# A Minibinder on a Strand Edge of a Bacterial DUF4313 Protein

The surface covered by the binder lay mainly near the N-terminus of the target, a bacterial DUF4313 domain-containing protein. It comprised an opening loop, an exposed β-strand edge, a neighbouring histidine, part of a helix and a serine- and glycine-containing loop.

Target sequence: MIPTWIIHFIPCGQVSYHTHGLNAYGSLELELNLPLEPNQGSVFINLIANEIAEKGKRYRSGDREDDVFNLPVYLYETTPIQPSGSNDRVLRILFCDPAGRYPWEPECEGMYSRQLNVLEKKEMATLLHTRKNGDFHSGPN

Starting design, a 93-residue minibinder: GMRLRYRFSENGRLAHLRVEDEERGEPVFVIFPPDSEENYRRFVEVLAEHFGVELSEEEIEELAEILMELAREGDEALAEEFARKFEELRERQ

A model of the two together, with the target as the first chain:
Amino acid sequence: MIPTWIIHFIPCGQVSYHTHGLNAYGSLELELNLPLEPNQGSVFINLIANEIAEKGKRYRSGDREDDVFNLPVYLYETTPIQPSGSNDRVLRILFCDPAGRYPWEPECEGMYSRQLNVLEKKEMATLLHTRKNGDFHSGPN
Amino acid sequence: GMRLRYRFSENGRLAHLRVEDEERGEPVFVIFPPDSEENYRRFVEVLAEHFGVELSEEEIEELAEILMELAREGDEALAEEFARKFEELRERQ
Repeated sequence: MIPTWIIHFIPCGQVSYHTHGLNAYGSLELELNLPLEPNQGSVFINLIANEIAEKGKRYRSGDREDDVFNLPVYLYETTPIQPSGSNDRVLRILFCDPAGRYPWEPECEGMYSRQLNVLEKKEMATLLHTRKNGDFHSGPN
Repeated sequence: GMRLRYRFSENGRLAHLRVEDEERGEPVFVIFPPDSEENYRRFVEVLAEHFGVELSEEEIEELAEILMELAREGDEALAEEFARKFEELRERQ
């Protein structure tokens, strides 16, 4: 399948990749915030984009994807690093560090920890805790 | 000014577009578009937003047409034409 979206690479400041065009498939745009080289960054973000476009997957904030990378990644809905007038929400792909720790976990290393800011770390940790224990605020389901 | 750079993959298809700021020599951003008319329009829209330039639908289509021809032929003159036209529209603002 030939992708019908483009990948915007931001090389200055915090290195970031995001898509333009996944809204045609009913999805938020993707964001990937690791300091990868452009070829590698584009390959990584496209692995998730192809799950959406080719396989019809729809991710929600907090979803885990087990089958695309060597280790699970999480999708997290947040404000993009580079907001625009038409794109104020993204699904950020969250990778674990080499020790298997995710950016909301206290010991996550360096660049992997910087995938989330302090508030996003708290929000993601709360979201996952709420899903694990059920949702007492909105009912049993 | 700016300069449009491009690279073709080994399969002969356009692999990416990149805008460089000639004053700094660093790329402004790098796009990895698939070869489609819609994505060339998206690139122009992203570029316009990045530089804060308002473009009409006709101006977007004109610029995207240059990119479509560039994707077919890989001609540096087309890349230069794109950059000149974009800068002309930008300076009109």

All structures here were computed rather than measured, and every effect reflects a prediction model's scoring of the interface.

In the starting model, the binder's third strand paired with the target's strand through backbone hydrogen bonds, binder Val30 to target Phe9 and binder Phe32 to target Ile7. The binder's first helix lay alongside, presenting Asn39, Arg42, Val46 and Glu49. Each candidate was made from the working design, the best found up to that point, and compared with it.

## V30L, P34M and H50S

The candidate with V30L, P34M and H50S was far inferior by the score. Binder Val30 had paired with and packed against target Phe9, while binder Pro34 had rested on target Pro3 and Ile6. Binder His50 had no stable contact. No reliable complex emerged, perhaps because the mutations removed both a strand-favouring valine and a loop-stiffening proline.

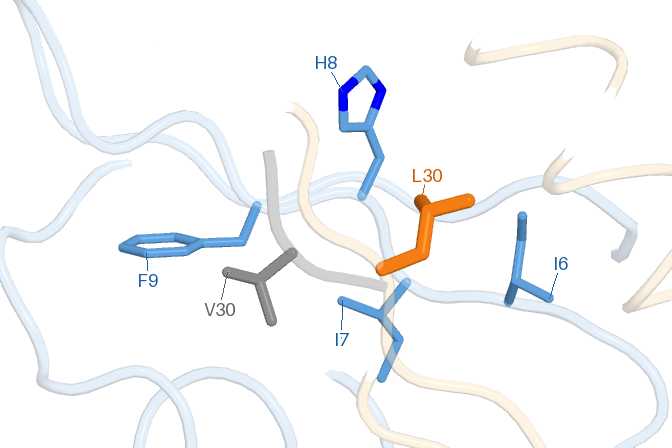
V30L overlaid on the earlier pose near target Ile6, Ile7, His8 and Phe9, with the old side chain gray, the new one orange and target residues blue. Each close-up shows one of several predicted models, with close polar atoms joined by dashes; the description keeps to bonds found in a majority of the models.

## E26L and I31E

The calculation strongly disfavored E26L with I31E. Binder Glu26 had only grazed target Cys12, but binder Ile31 had packed against target Ile6 and His8. Burying a carboxylate there would cost it its hydration, a plausible reason why the model found no convincing placement.

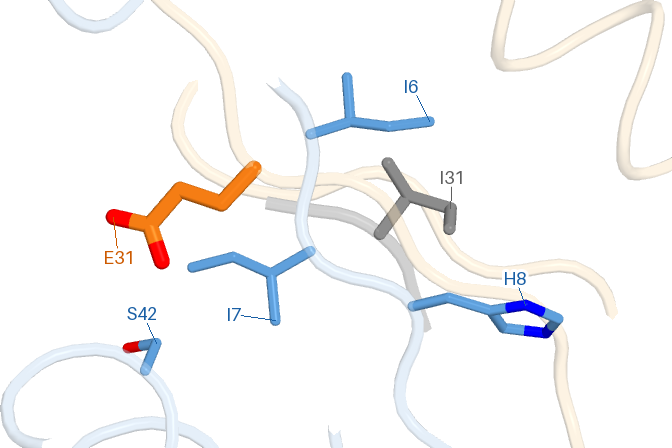
I31E overlaid on the earlier pose near target Ile6, Ile7, His8 and Ser42.

## R13M and F43Y

R13M and F43Y together were expected to hurt greatly, and the binding mode became uncertain. Binder Arg13 had made no lasting contact, and binder Phe43 had merely brushed target Ile6. These contacts did not explain so large a loss.

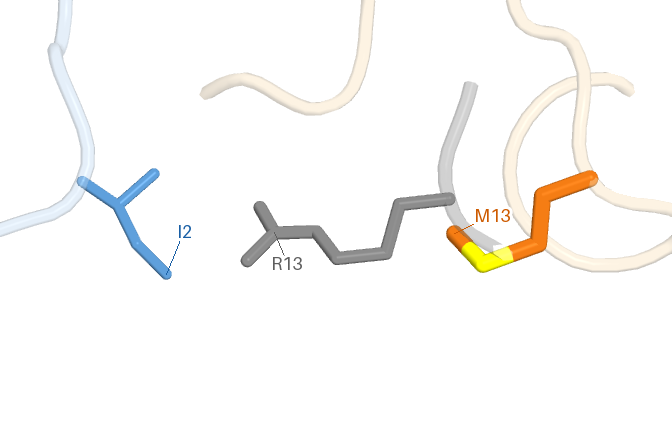
R13M overlaid on the earlier pose near target Ile2.

## F32V and N39L

Combining F32V with N39L was predicted to destabilize the complex severely. Besides pairing with target Ile7, binder Phe32 had packed against that residue and target Pro38 and Ser42, a span valine would struggle to cover. Binder Asn39 had lain against target Thr4, Trp5 and Ile6, where leucine could offer no polar group. No dependable model remained to separate the two effects.

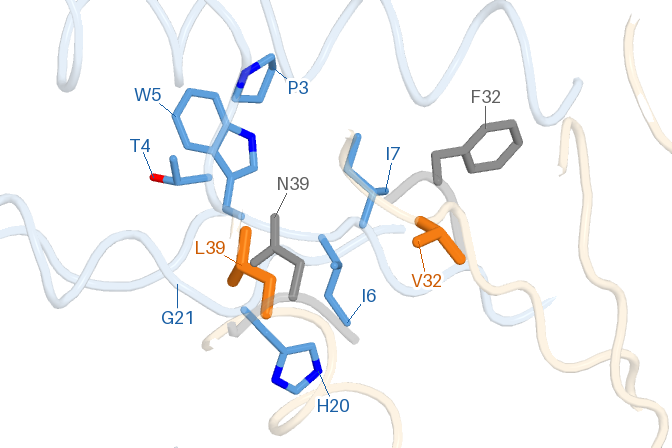
F32V and N39L overlaid on the earlier pose near target Pro3 to Ile7, His20 and Gly21.

## R13V and R42Y

With R13V and R42Y, the candidate was markedly inferior by the score. Binder Arg13 lay outside the interface, whereas binder Arg42 had hydrogen-bonded to the backbone of target Thr4 and packed against target Ile6, His20 and Gly21. A broad, rigid ring may have fitted that space poorly, although the docking was too uncertain to show this.

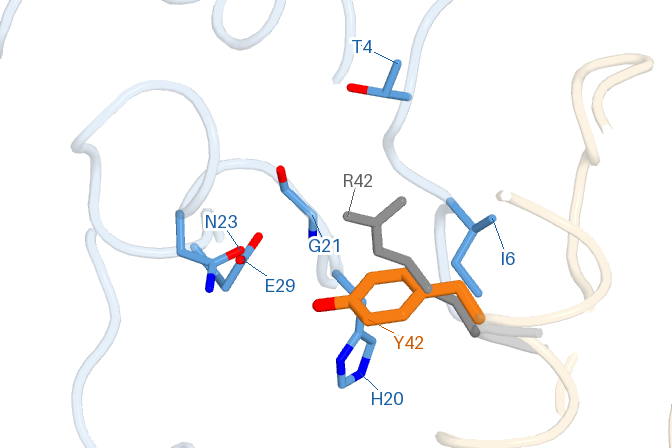
R42Y with target Thr4, Ile6, His20 and Gly21.

## E26D and F32Q

E26D with F32Q was heavily disfavored by the calculation. Aspartate shortened a marginal binder loop residue while preserving its charge. Glutamine replaced the ring of binder Phe32 with a polar amide, probably a poor partner for target Ile7 and Pro38. The binder could no longer be placed with confidence.

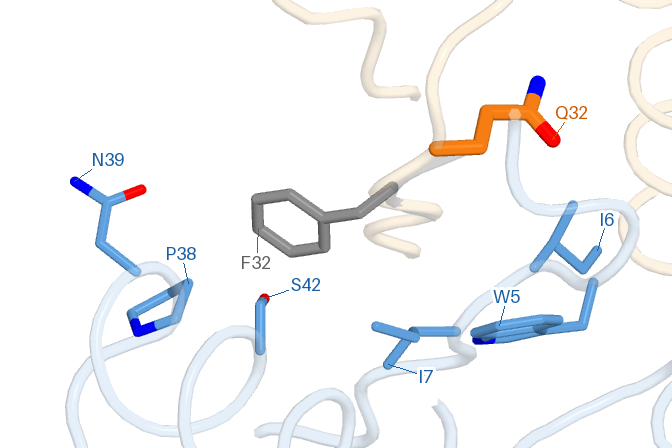
F32Q with target Ile7, Pro38 and Ser42.

## V30T, P33W and V46L

The combination of V30T, P33W and V46L was expected to hurt badly and gave no trustworthy complex. Threonine kept the shape of binder Val30 but put a hydroxyl where it had met target Phe9. Tryptophan added bulk at binder Pro33, which had no regular contact, and leucine lengthened binder Val46, which had sat against target His8 and His20. Any of them could have contributed.

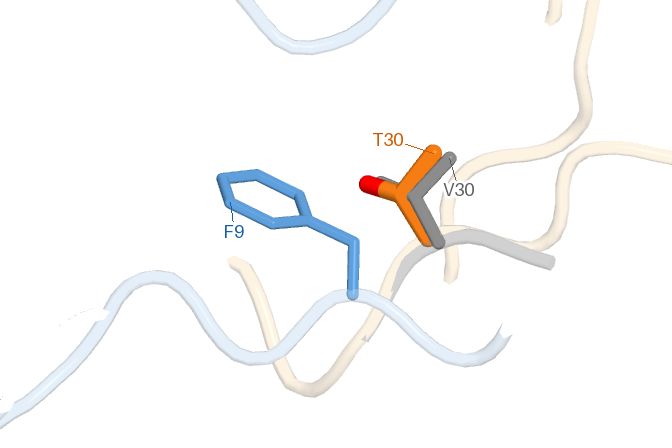
V30T with target Phe9.

## N39S and R42N

N39S and R42N were predicted to destabilize the complex. Both shortened binder helix residues, one previously against target Thr4 to Ile6 and the other against target Ile6, His20 and Gly21. The small polar replacements probably covered Ile6 less well, and the binder's position was left unresolved.

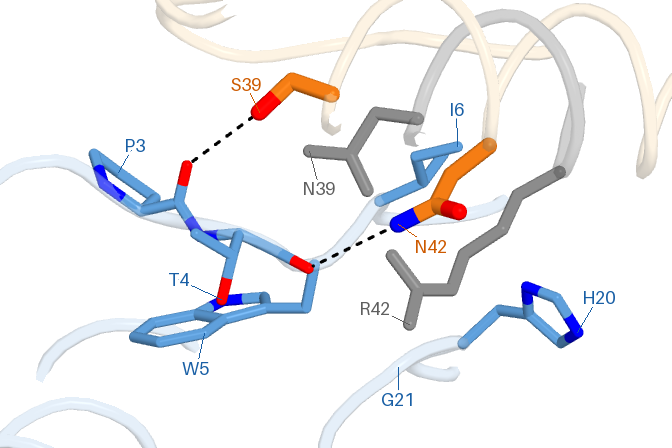
R42N and N39S with target Thr4, Trp5, Ile6 and His20.

## R18K, E38L and R42L

The candidate carrying R18K, E38L and R42L was far superior by the score and became the working design. Binder Leu42 gave up arginine's hydrogen bond to target Thr4 and its contact with Gly21, but still packed against target Ile6 and His20. Binder positions 18 and 38 made no consistent contact before or after. A compact hydrocarbon beside Ile6 was thus the likeliest explanation, though R42L was not tested alone.

Binder Pro33 gained target Trp5 and binder Glu37 gained target Ile2, while binder Asn39 stopped packing on target Thr4 and Ile6. The strand pairing also differed by one residue: binder Phe29 now bonded to target Phe9, and binder Ile31 to target Ile7. Because side chains alternate along a strand, this shift changed which part of the target each one faced.

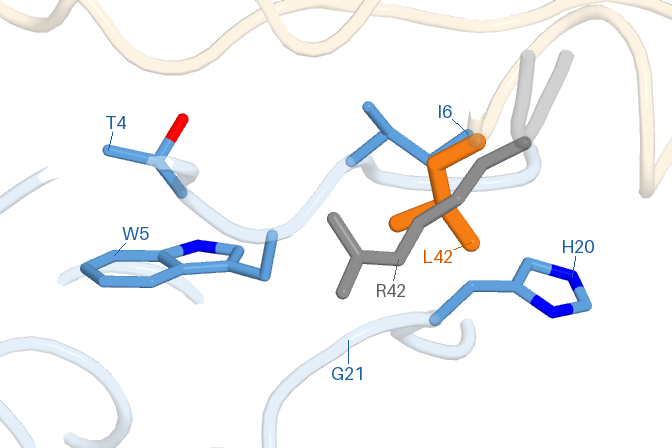
R42L with target Thr4, Trp5, Ile6, His20 and Gly21.

## F29M, L42Y and F43L

F29M, L42Y and F43L together were strongly disfavored by the calculation, with no credible docking. Binder Phe29 had paired with and packed on target Phe9, and binder Phe43 had lain at the fringe of target Ile6. Tyrosine at binder position 42 had now appeared in two poor candidates, suggesting that its ring did not suit the site by target Ile6 and His20.

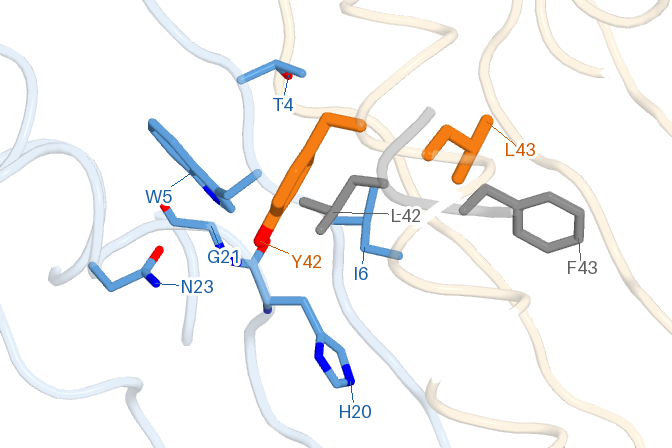
L42Y and F43L with target Ile6, His20 and Gly21.

## E26Q, I31L and E49D

E26Q, I31L and E49D were predicted to destabilize the complex greatly. Both binder glutamates had made only glancing contacts, whereas binder Ile31 had paired with target Ile7 and packed against target Pro38 and Ser42. Leucine lacks the β-branch that favours an extended backbone, which may have contributed to the loss of a defined binding mode.

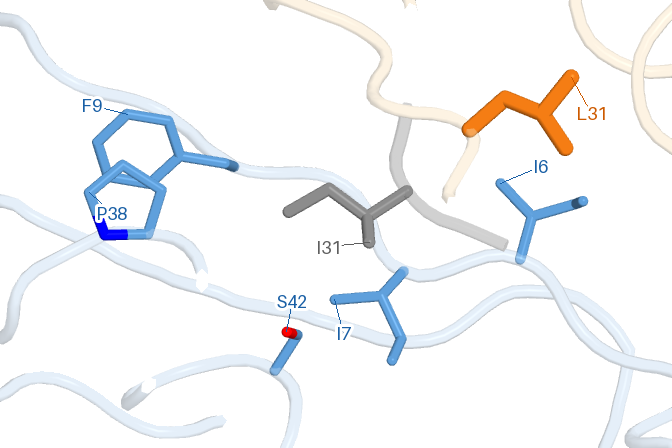
I31L with target Ile7, Phe9, Pro38 and Ser42.

## V28A, P33I and E49Q

V28A with P33I and E49Q proved much inferior by the score, and its placement was unreliable. Binder Pro33 had packed on target Trp5, while binder Val28 had skimmed target His8 and binder Glu49 the target's Ser84 to Ser86 loop. Isoleucine may have been awkward in the binder's loop, but the contacts singled out no cause.

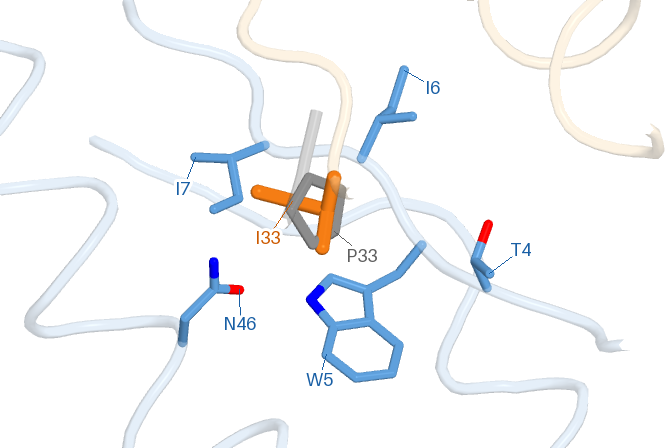
P33I with target Thr4, Trp5, Ile6 and Asn46.

## V30L, N39V and V46Y

Introducing V30L, N39V and V46Y was expected to hurt substantially. Binder Val30 had packed on target Ile6 and binder Val46 on target His20, and larger residues may have crowded both sites. Valine also could not supply side-chain hydrogen bonding at binder Asn39, which had bonded to the backbone of target Thr4. The model settled on no clear arrangement.

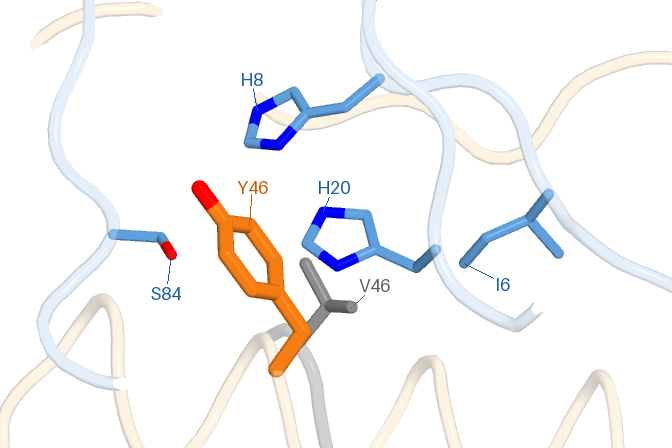
V46Y overlaid on the earlier pose near target Ile6, His8, His20 and Ser84.

## E26H, L42S and F43M

The calculation weighed heavily against E26H, L42S and F43M, yielding no dependable complex. Binder Glu26 and Phe43 had been peripheral, but binder Leu42 had covered target Ile6 and His20. Serine, like asparagine earlier, was probably too small and polar for that patch.

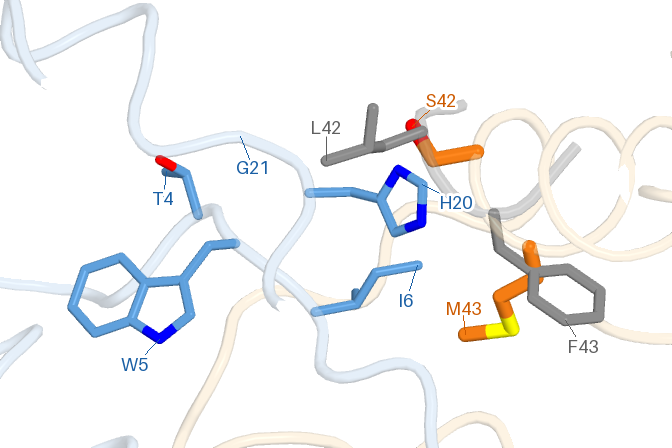
L42S and F43M with target Trp5, Ile6 and His20.

## F29I and A48M

F29I with A48M was predicted to stabilize the complex, and both were carried forward. Binder Ile29 kept the backbone bond and packing with target Phe9 and added target Pro11, plausibly because a β-branched hydrocarbon suited the end of the paired strand. Binder position 48 stayed out of contact. Binder Glu49 gained packing and a hydrogen bond with target Ser84, and binder Glu37 moved from target Ile2 to Thr4.

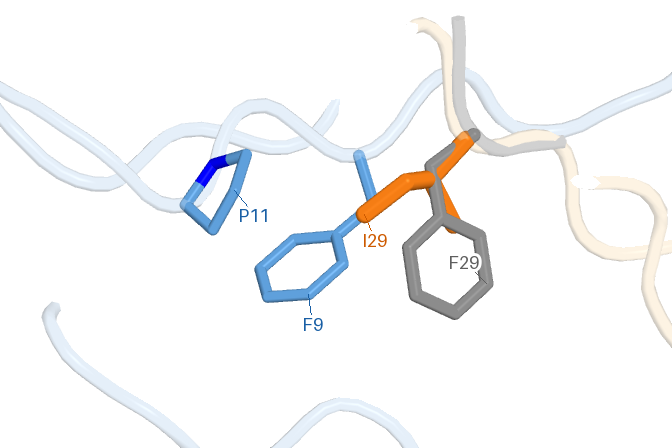
F29I with target Phe9 and Pro11.

## I29L, F32I and F43V

The candidate with I29L, F32I and F43V was far inferior by the score. Binder Leu29 lost target Phe9 and Pro11 and packed on His8 instead. Binder position 32 left target Ile6 to pair with Ile7 and pack on Phe9 and Ser42, resembling the starting register. Binder Val43 and Val46 reached target Ile6, but binder Pro33 lost target Pro3, and binder Glu37 lost target Pro3 and Thr4. The slipped strand seemed the likely cost.

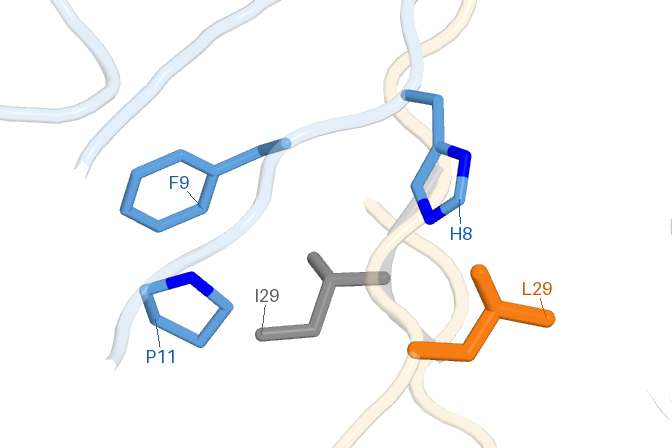
I29L with target His8, Phe9 and Pro11.

## P33N, L38E and E81K

P33N, L38E and E81K were favored by the calculation and entered the working design. Binder Asn33 kept target Pro3 but gave up proline's contacts with target Trp5 and Asn46. The restored binder Glu38 packed on target Thr4, unlike the leucine, while binder position 81 remained off the interface.

The neighbouring contacts rearranged. Binder Asp35 met target Ile2, binder Ser36 traded packing on target Pro3 for a hydrogen bond to Thr4, and binder Asn39 bonded to the Pro3 backbone. Binder Glu37 let go of target Pro3 and Thr4. Removing proline may have let the loop fit the target's N-terminus better.

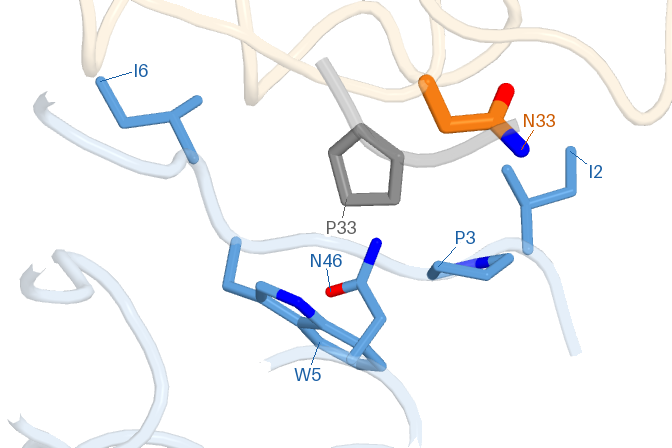
P33N with target Ile2, Pro3, Trp5 and Asn46.

## L14Y, I31L and S36R

L14Y, I31L and S36R were expected to hurt considerably. Binder Tyr14 lost leucine's faint contacts with target Ser42 and Asn46. Binder Leu31 kept target Ile7 and Pro38 but lost Ser42, and binder Arg36 packed on target Ile2 and Thr4 without serine's hydrogen bond. Binder Val30 gained target His8, but binder Asp35, Glu38 and Glu49 lost packing on target Ile2, Thr4 and Ser84, respectively. The damage appeared to be spread across the interface.

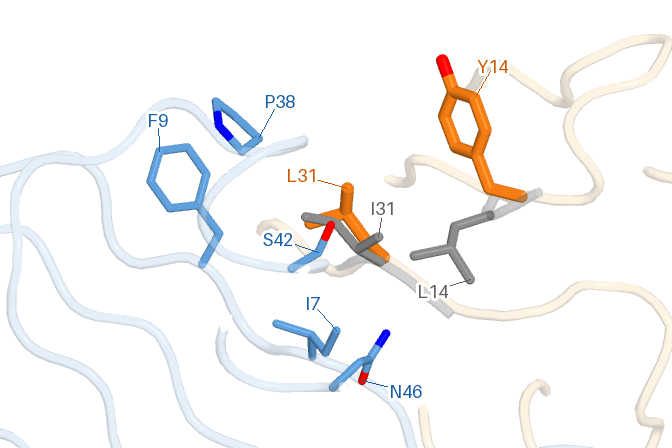
I31L and L14Y with target Ile7, Pro38, Ser42 and Asn46.

## The final design and the target's preferences

The best design overall was the candidate that introduced P33N, L38E and E81K. It differed from the start by R18K, F29I, P33N, R42L, A48M and E81K, was far superior by the score, and had a confidently predicted interface.

Final sequence: GMRLRYRFSENGRLAHLKVEDEERGEPVIVIFNPDSEENYRLFVEVLMEHFGVELSEEEIEELAEILMELAREGDEALAEKFARKFEELRERQ

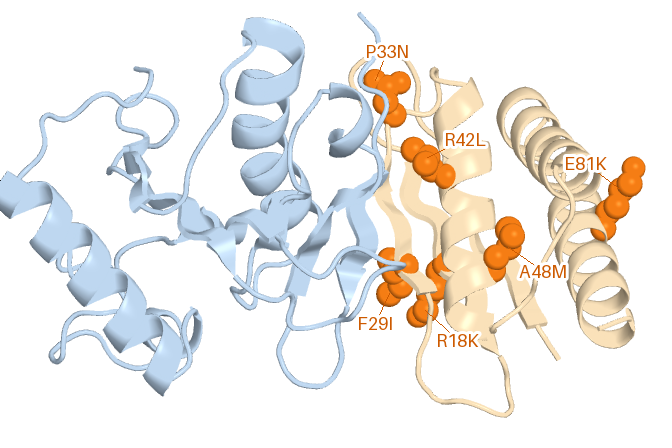
The final complex, with the target pale blue, the binder pale orange and side chains that differ from the start as orange spheres.

Mutations always came in groups, so preferences at single positions remained inferences. The predictions favored a strand with β-branched isoleucines at binder positions 29 and 31, paired with target Phe9 and Ile7 and packed against target Pro11, Pro38 and Ser42. They favored nonpolar cover for target Ile6 from binder Val30, Phe32 and a medium-sized aliphatic Leu42, with the compact binder Val46 against target His20.

Around this core, the predictions favored polar side chains: binder Asn33, Asp35, Ser36, Glu38 and Asn39 along the target's N-terminal loop, and binder Glu49 at target Ser84 and Gly85. They disfavored candidates with leucine at binder positions 29 to 31, polar residues in the paired strand, larger residues at 46, replacements for Asn39, or either tyrosine or a small polar residue at 42.